Client: The target is a polymerase nucleotidyl transferase domain-containing protein from Bacteroidota, possibly just one domain of it, and the binder is a nanobody.

Target sequence: MIEKSIILGLILKIANSINPDKIFLIGSYASGNANNDSDIDLLVIKETKEPKYKRSIEIQRLLIGTKLPVDVVVYTNEEFEKEKNKNYSFVNVAIQDAQLMYERK

Starting nanobody: QVQLQESGGGLVQAGGSLRLSCAASGSISSIDNSGWYRQAPGKQREFVAISVGGIIDYAGSVKGRFTISRDNAKNTVYLQMNSLEPEDTAVYYCNVYDNLVGYWGQGTQVTVSA

Modelled complex:
């Protein structure tokens, strides 16, 4: 399992590079159910005009040297607010145990 | 409410050394999660060093030459820069993460002459 300090350091590298609105830790690391095979799952809230499938490319390039198993999804604030109230949406499920780790003021 | 003040920049010849300081004041509770970034003219700001929970990482271009440290009693973060090269010329910014928020200083200029 990956230490929390390593996860936070990763989150701060992302935040300081792309200047998002928020970063949540989600999935098994957020719920406390992580094992040795678990990925670090991050939900990033950032304003962007890019289509969803392109949004994580810059972040993945930033993370290549870390060799850590990270999955990143990027939502705009409008998309996040709409989706978190839809039953069975990815966001609705992910936010249940999510930990807010970074917020731009 | 939180202020970060960098100092220690200046002009130095290649091969020289500088130590940057970043003094934190105001309503900050901890400097344990801190880092340094830099921005050269016409370039994007780039990562230099970070310390989070005692785990330290450096950009590949500065590894072995730069050292991040802190003095909690003085609420001050440091960057020791050795074997400076002209490519290290930039404005250096301190960053501190506290209570979910990242704070930035105003920057200090480092100029390395050939």
């Amino acid at each position: 399992m990956i230490e929390k300090s390593i996860i936070l350091g990763l989150i701060l590298k992302i935040a300081n590079s792309i200047n998002p609105d928020k970063i949540f830790l989600i999935g098994s690391y957020a719920s406390g159910n992580a094992n040795n095979d678990s990925d670090i799952d991050l939900l990033v809230i950032k304003e962007t005009k890019e289509p969803k499938y392109k949004r994580s490319i810059e972040i993945q390039r930033l993370l290549i040297g870390t060799k850590l198993p990270v999955d990143v999804v990027v939502y705009t604030n409008e998309e996040f607010e709409k989706e978190k109230n839809k039953n069975y949406s990815f966001v609705n499920v992910a936010i249940q145990d999510a930990q807010l780790m970074y917020e731009r003021k | 409410q939180v202020q970060l003040q960098e100092s220690g920049g200046g002009l130095v010849q290649a091969g020289g050394s500088l130590r940057l300081s970043c003094a934190a004041s105001g309503s900050i509770s901890s400097i344990d999660n801190s880092g340094w970034y830099r921005q050269a003219p016409g370039k994007q700001r780039e990562f230099v060093a970070i310390s989070v929970g005692g785990i330290i990482d450096y950009a590949g271009s500065v590894k072995g030459r730069f050292t991040i440290s802190r003095d909690n009693a003085k609420n001050t973060v440091y960057l020791q820069m050795n074997s400076l090269e002209p490519e290290d010329t930039a404005v250096y910014y301190c960053n501190v993460y506290d209570n979910l928020v990242g704070y930035w200083g105003q920057g200090t200029q480092v100029t390395v002459s050939a």

How does this design sit?

Consultant: It lies across a target helix and a neighboring strand. The structures and binding changes here all come from computation, not from lab measurement. Numbering is sequential along each chain and follows no antibody scheme.

On the helix, the binder's CDR2 sets V52 against S5, L8 and G9 and I55 against I6, while D57 forms a salt bridge with K13. Framework F47 also rests on K13. The binder's Y37, R45, N95 and W104 gather around target N16.

In CDR3, Y97 touches target L8, L12 and Y102 and hydrogen-bonds to the backbone of M101. The binder's L100 lies against the target's L100 and M101 and pairs backbones with E103, and binder V101 leans on target K105.

Client: The first round puts V101->Q into the nanobody. What happens?

Consultant: It comes out behind the starting design in the prediction. Valine rests against target K105, whereas glutamine leaves the complex without a reliable pose. A compact nonpolar group may suit the lysine's hydrocarbon stem better than a flexible amide does.

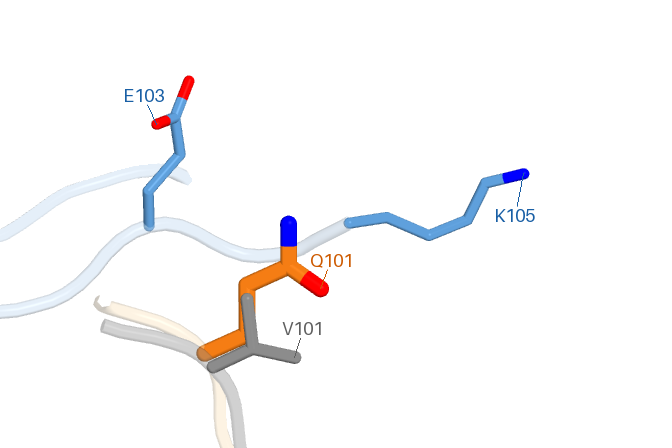
V101->Q near target E103 and K105, with the old side chain gray, the new one orange and target residues blue. These views use one predicted model apiece and draw its polar contacts as dashes; the text goes by what most predictions agree on, which may be fewer bonds.

Client: What about Y97->F?

Consultant: That mutation is computed to be strongly unfavorable, and no dependable binding mode emerges. Phenylalanine keeps the ring that meets target L8, L12 and Y102 but drops the hydroxyl. This suggests that the hydrogen bond to the target's M101 backbone matters a great deal.

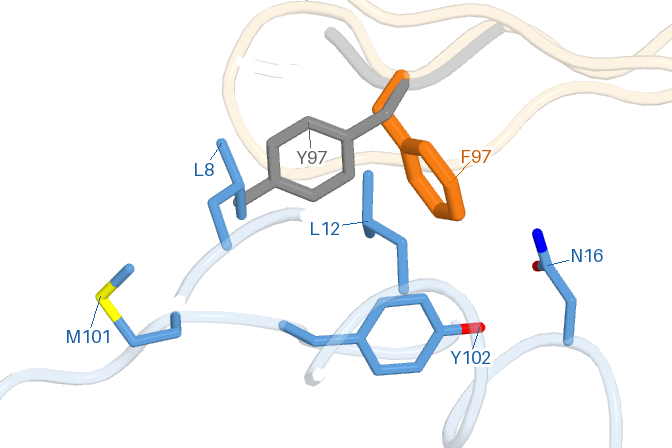
Y97->F overlaid on the earlier pose, with target L8, L12, M101 and Y102.

Client: And N95->F?

Consultant: This comes out ahead in the prediction and becomes the baseline. Asparagine's hydrogen bond to target N16 gives way to a ring lying against that residue, and binder I50 picks up a contact with target L12. Extra nonpolar coverage of the helix probably outweighs the lost bond.

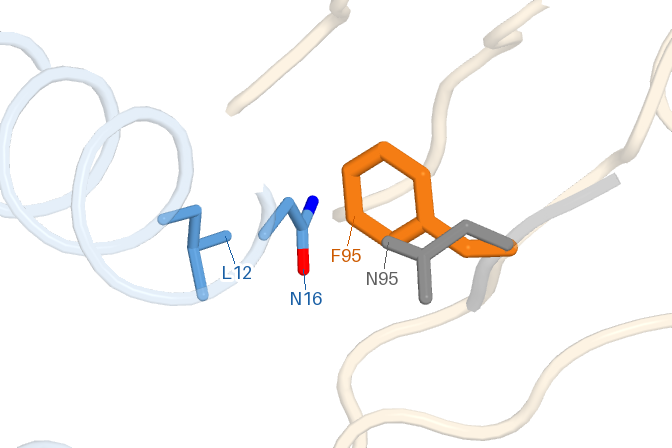
N95->F beside target L12 and N16.

Client: With F95 in place, how does V52->T do?

Consultant: It falls far behind in the prediction. Valine nestles against target S5, L8 and G9, and with threonine the binder has no well-defined placement. The two are nearly the same shape, so the likely cost is burying a hydroxyl where a methyl sat against the helix.

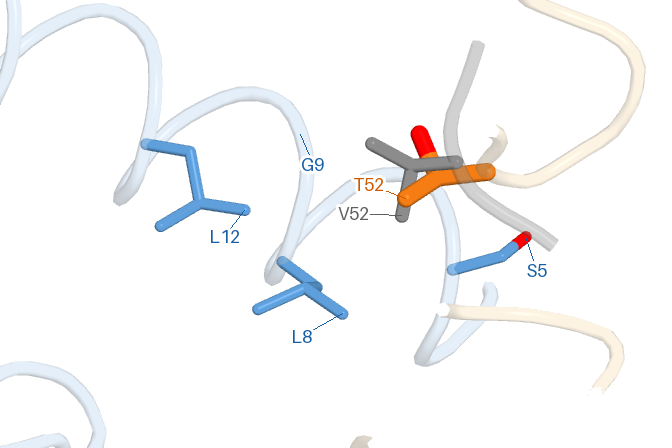
V52->T with target S5, L8, G9 and L12.

Client: What does Y97->W give?

Consultant: A large setback in the prediction, with no trustworthy pose. In the baseline, tyrosine touches target L8 and L12 while bonding to the M101 backbone. Tryptophan has a hydrogen-bond donor too, but its position differs, and the wider ring may not fit between helix and strand.

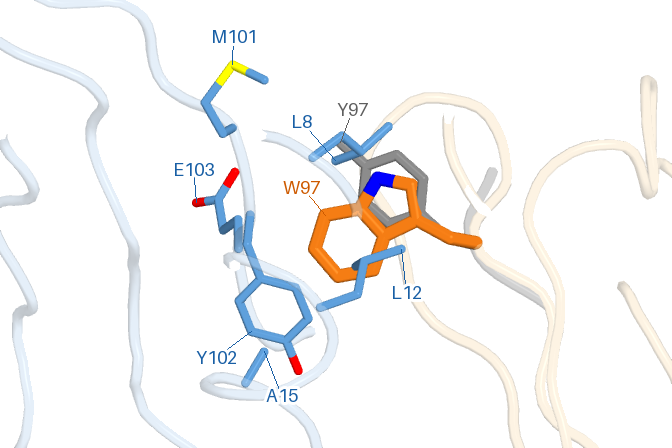
Y97->W overlaid on the earlier pose, with target L8, L12, M101 and Y102.

Client: And a smaller residue there, Y97->V?

Consultant: Valine is computed to be very unfavorable as well, and the docking becomes uncertain. It is nonpolar, but it cannot supply the side-chain bond to target M101 and would presumably leave a gap beside L8 and L12.

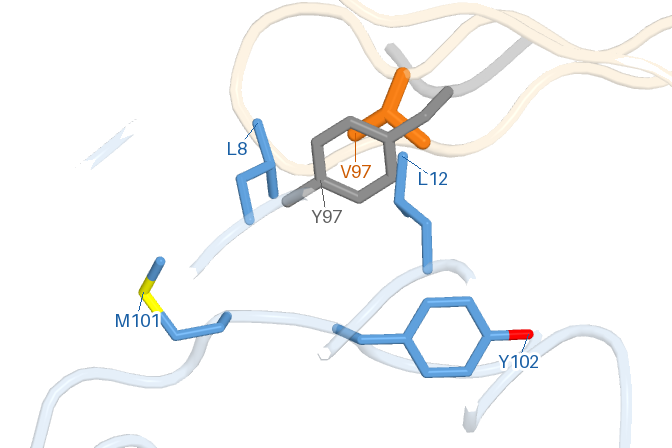
Y97->V with target L8, L12, M101 and Y102.

Client: How does the binder's Y103->V fare?

Consultant: It ends up well behind the baseline in the prediction. This CDR3 tyrosine hydrogen-bonds to target K105 in the baseline, and the valine variant lacks a convincing pose. Losing the bond could be responsible, as could losing the ring's support for the loop.

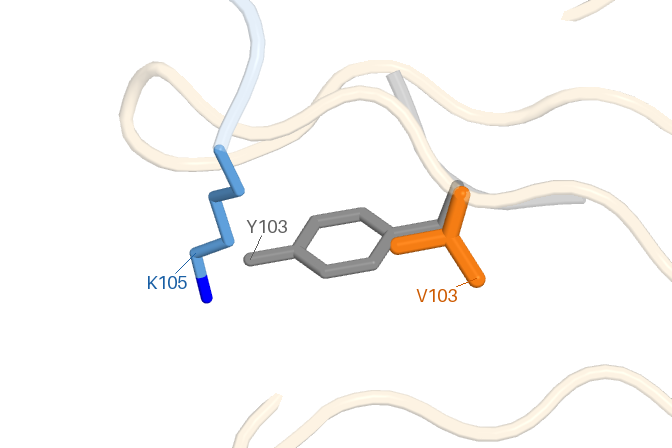
Binder Y103->V overlaid on the earlier pose, with target K105.

Client: What about V101->W?

Consultant: It is computed to be unfavorable. Where valine meets only target K105, tryptophan covers E103, R104 and K105. The framework also gains hydrogen bonds from W36 and R45 to target N16, plus an R45 contact with N19.

However, binder V52 loses target S5, and I55 loses S5 and I6. The bulky ring seems to add contact on one side at the expense of CDR2's hold on the helix.

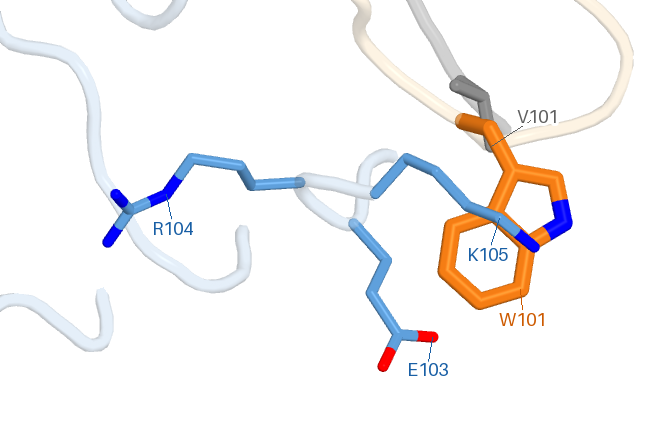
V101->W with target E103, R104 and K105.

Client: And V101->D?

Consultant: Aspartate comes out far behind in the prediction. It could in principle pair with target K105, but no credible complex forms. It gives up valine's nonpolar contact, and the target's nearby E103 may repel it.

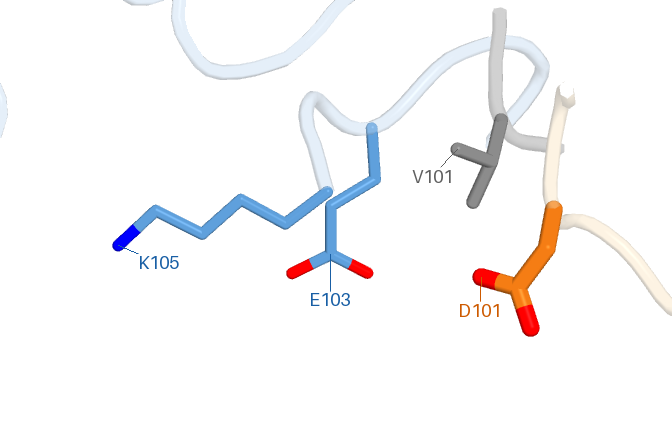
V101->D near target E103 and K105.

Client: What happens with Y97->N?

Consultant: The change is computed to be heavily unfavorable, leaving the pose unresolved. Asparagine can donate a hydrogen bond, but it is probably too short to reach the target's M101 backbone, and it offers L8 and L12 little nonpolar surface.

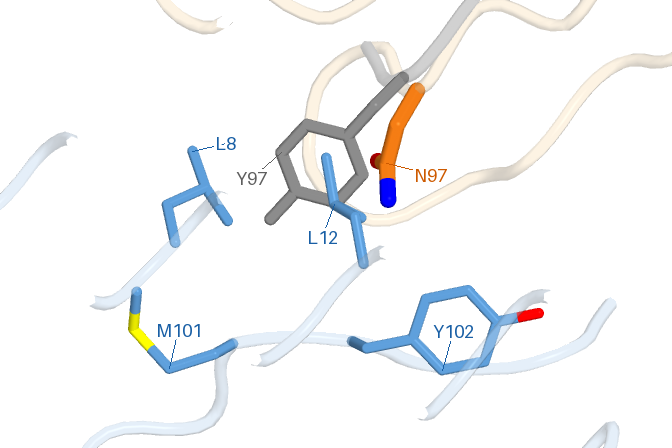
Y97->N overlaid on the earlier pose, with target L8, L12, M101 and Y102.

Client: And the longer amide, Y97->Q?

Consultant: It too lands far behind in the prediction, without a reliable placement. An extra methylene does not replace a rigid ring. Tyrosine appears to do two jobs at once, covering the target's leucines and holding a donor against the M101 backbone.

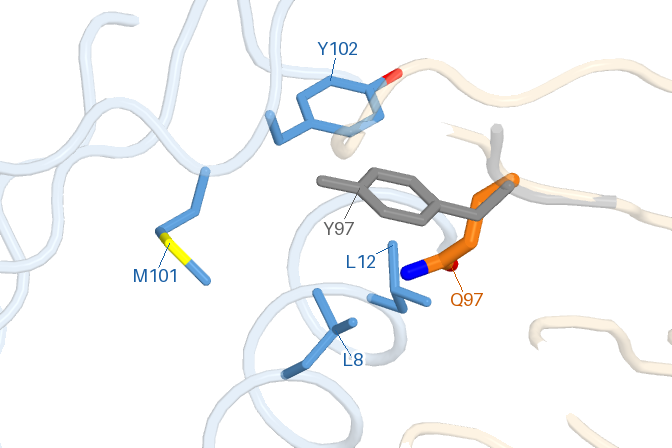
Y97->Q overlaid on the earlier pose, with target L8, L12, M101 and Y102.

Client: What does G102->Y do in the binder?

Consultant: It is computed to be sharply unfavorable. The glycine only grazes the target's Y102, and putting a tyrosine in its place leaves no settled binding mode. There may be no room for a ring, or CDR3 may need a backbone shape that glycine adopts more easily.

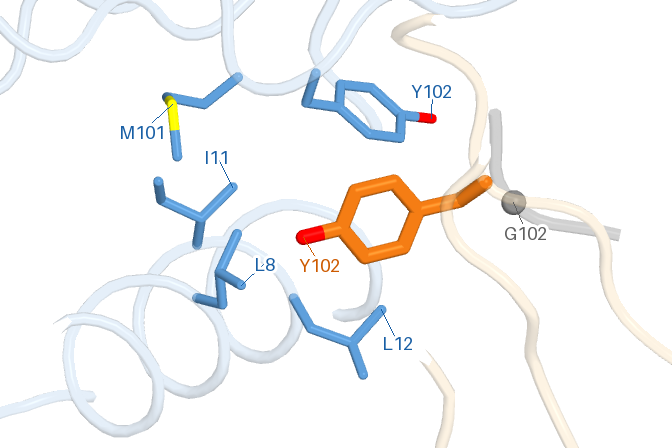
Binder G102->Y with target L8, L12, M101 and Y102.

Client: How about G54->S?

Consultant: That comes out ahead in the prediction, so the baseline now carries F95 and S54. Neither glycine nor serine makes lasting contact with the target from this CDR2 position. Elsewhere, binder R45 regains its hydrogen bond to the target's N16 backbone, and V52 loses touch with G9. The contacts do not clearly explain the gain, though serine might steady the loop.

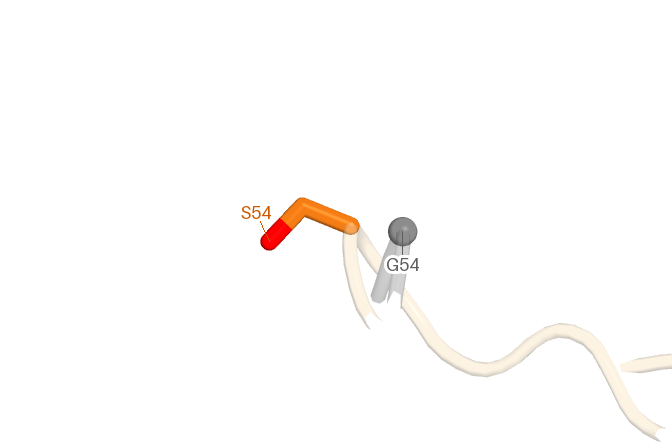
G54->S, with no target residue close enough to be drawn.

Client: What is the result of F95->L?

Consultant: It drops far behind in the prediction. Phenylalanine lies against target L12 and N16, while leucine makes no consistent contact and the nanobody shifts.

Binder F47 now meets target N16 and binder L100 meets target K4, but the R45 bond to N16, the V52 contact with S5 and the I55 contact with I6 all go. Being nonpolar is apparently not enough here, and the flat ring may help set the binder's angle.

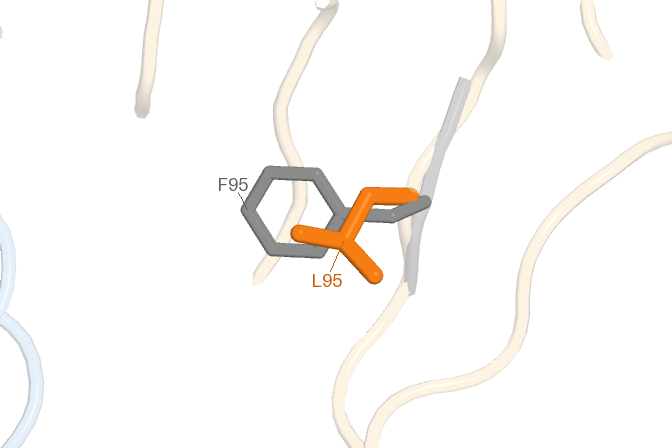
F95->L with the old binder overlaid on the new pose and no target residue near enough to be drawn.

Client: And F95->Y?

Consultant: Tyrosine is computed to be strongly unfavorable, and it yields no dependable pose. It adds only a hydroxyl to the ring that meets target L12 and N16, so that group probably lacks room or a partner. Polarity alone is an unlikely cause, since the smaller asparagine bonds to N16 in the starting design.

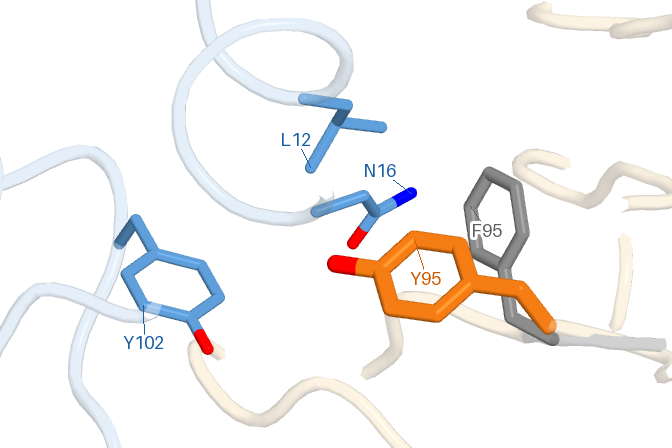
F95->Y overlaid on the earlier pose, with target L12, N16 and Y102.

Client: What about I55->Y?

Consultant: This is computed to be favorable and joins F95 and S54 in the baseline. Tyrosine keeps isoleucine's contacts with target S5 and I6 and extends to G9. Glycine has no side chain, so it leaves a shallow patch on the helix that a flat ring can plausibly cover.

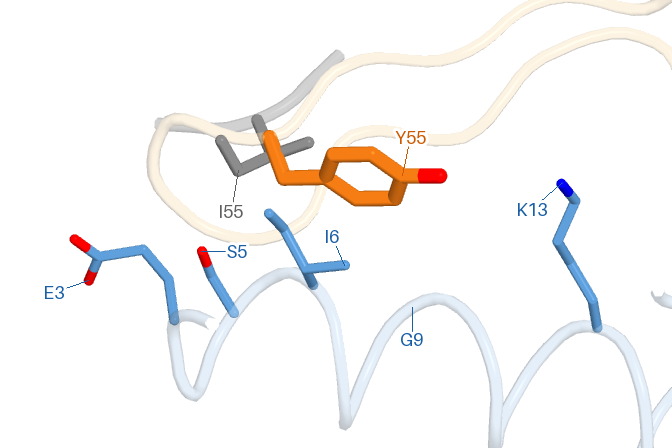
I55->Y with target S5, I6, G9 and K13.

Client: How does I50->W turn out?

Consultant: It trails the baseline by a wide margin in the prediction. Isoleucine rests on target L12, whereas the tryptophan variant finds no clear placement. Position 50 faces the middle of the helix, where so large a ring may push the partners apart.

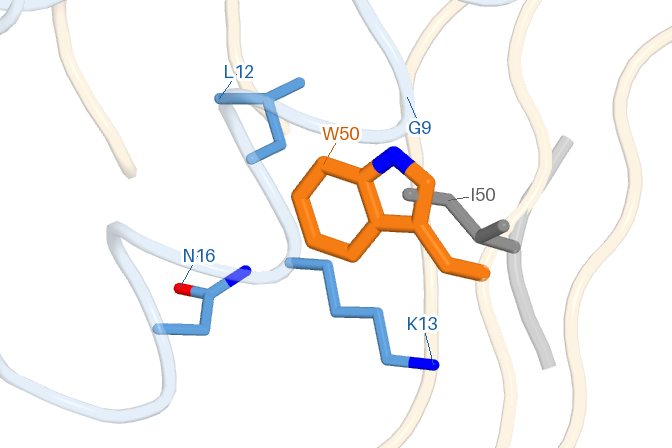
I50->W with target G9, L12, K13 and N16.

Client: What does Y97->N do on this baseline?

Consultant: Once again it is computed to be very unfavorable. Tyrosine now lies against target M101 as well as L8 and L12, still bonding to the M101 backbone, and asparagine again leaves the pose undefined. Adding S54 and Y55 does not make up for its loss.

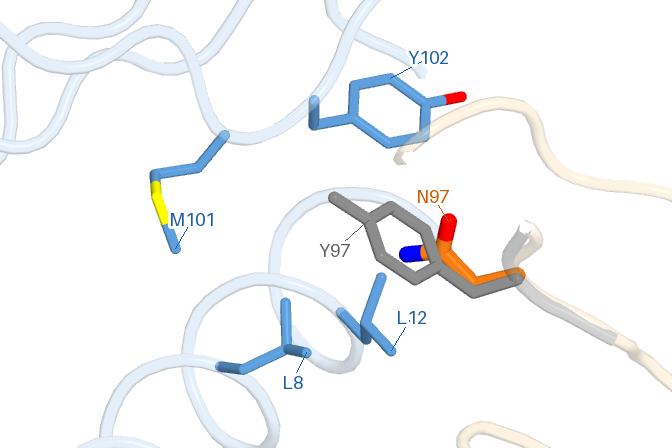
Y97->N overlaid on the earlier pose, with target L8, L12, M101 and Y102.

Client: And I50->P?

Consultant: Proline comes out behind in the prediction. It fails to keep isoleucine's contact with target L12, and binder Y55 loses target G9. Proline reaches less far and has no backbone NH, so it may also distort the strand leading into CDR2.

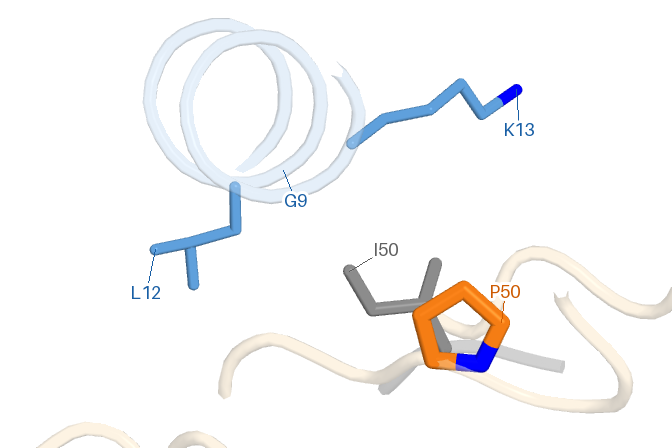
I50->P with target G9, L12 and K13.

Client: Which design is best overall?

Consultant: The one carrying G54->S/I55->Y/N95->F. It comes out far ahead of the start in the prediction, with a confidently modelled interface, although real binding remains unknown.

Final nanobody: QVQLQESGGGLVQAGGSLRLSCAASGSISSIDNSGWYRQAPGKQREFVAISVGSYIDYAGSVKGRFTISRDNAKNTVYLQMNSLEPEDTAVYYCFVYDNLVGYWGQGTQVTVSA

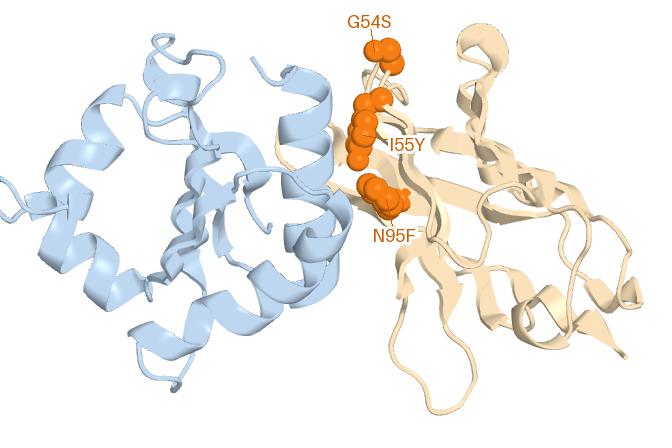
The final complex, with the target pale blue, the binder pale orange and the side chains that differ from the start as orange spheres.

Client: So what does this target want from a binder?

Consultant: The predictions favor close, mostly nonpolar coverage of the helix, tied to the strand by hydrogen bonds. Binder position 97 calls for tyrosine, with its ring on target L8 and L12 and its hydroxyl at the M101 backbone. Along the helix, they favor valine at 52, isoleucine at 50 and tyrosine at 55.

Phenylalanine does best at 95, though it has no steady target contact in the final model and may act partly by positioning its neighbors. Serine at 54 seems to help indirectly. In CDR3, V101, G102 and Y103 each beat the replacements tried.

The binder's D57 and F47 at target K13, its Y37, R45 and W104 at N16, and its L100 along the strand also carry the final interface, but no round tests them.

What the predictions disfavor is any tested substitute for Y97, a hydroxyl at 52, leucine or tyrosine at 95, a polar or acidic group at 101, proline at 50, and large rings at 50, 101 or 102.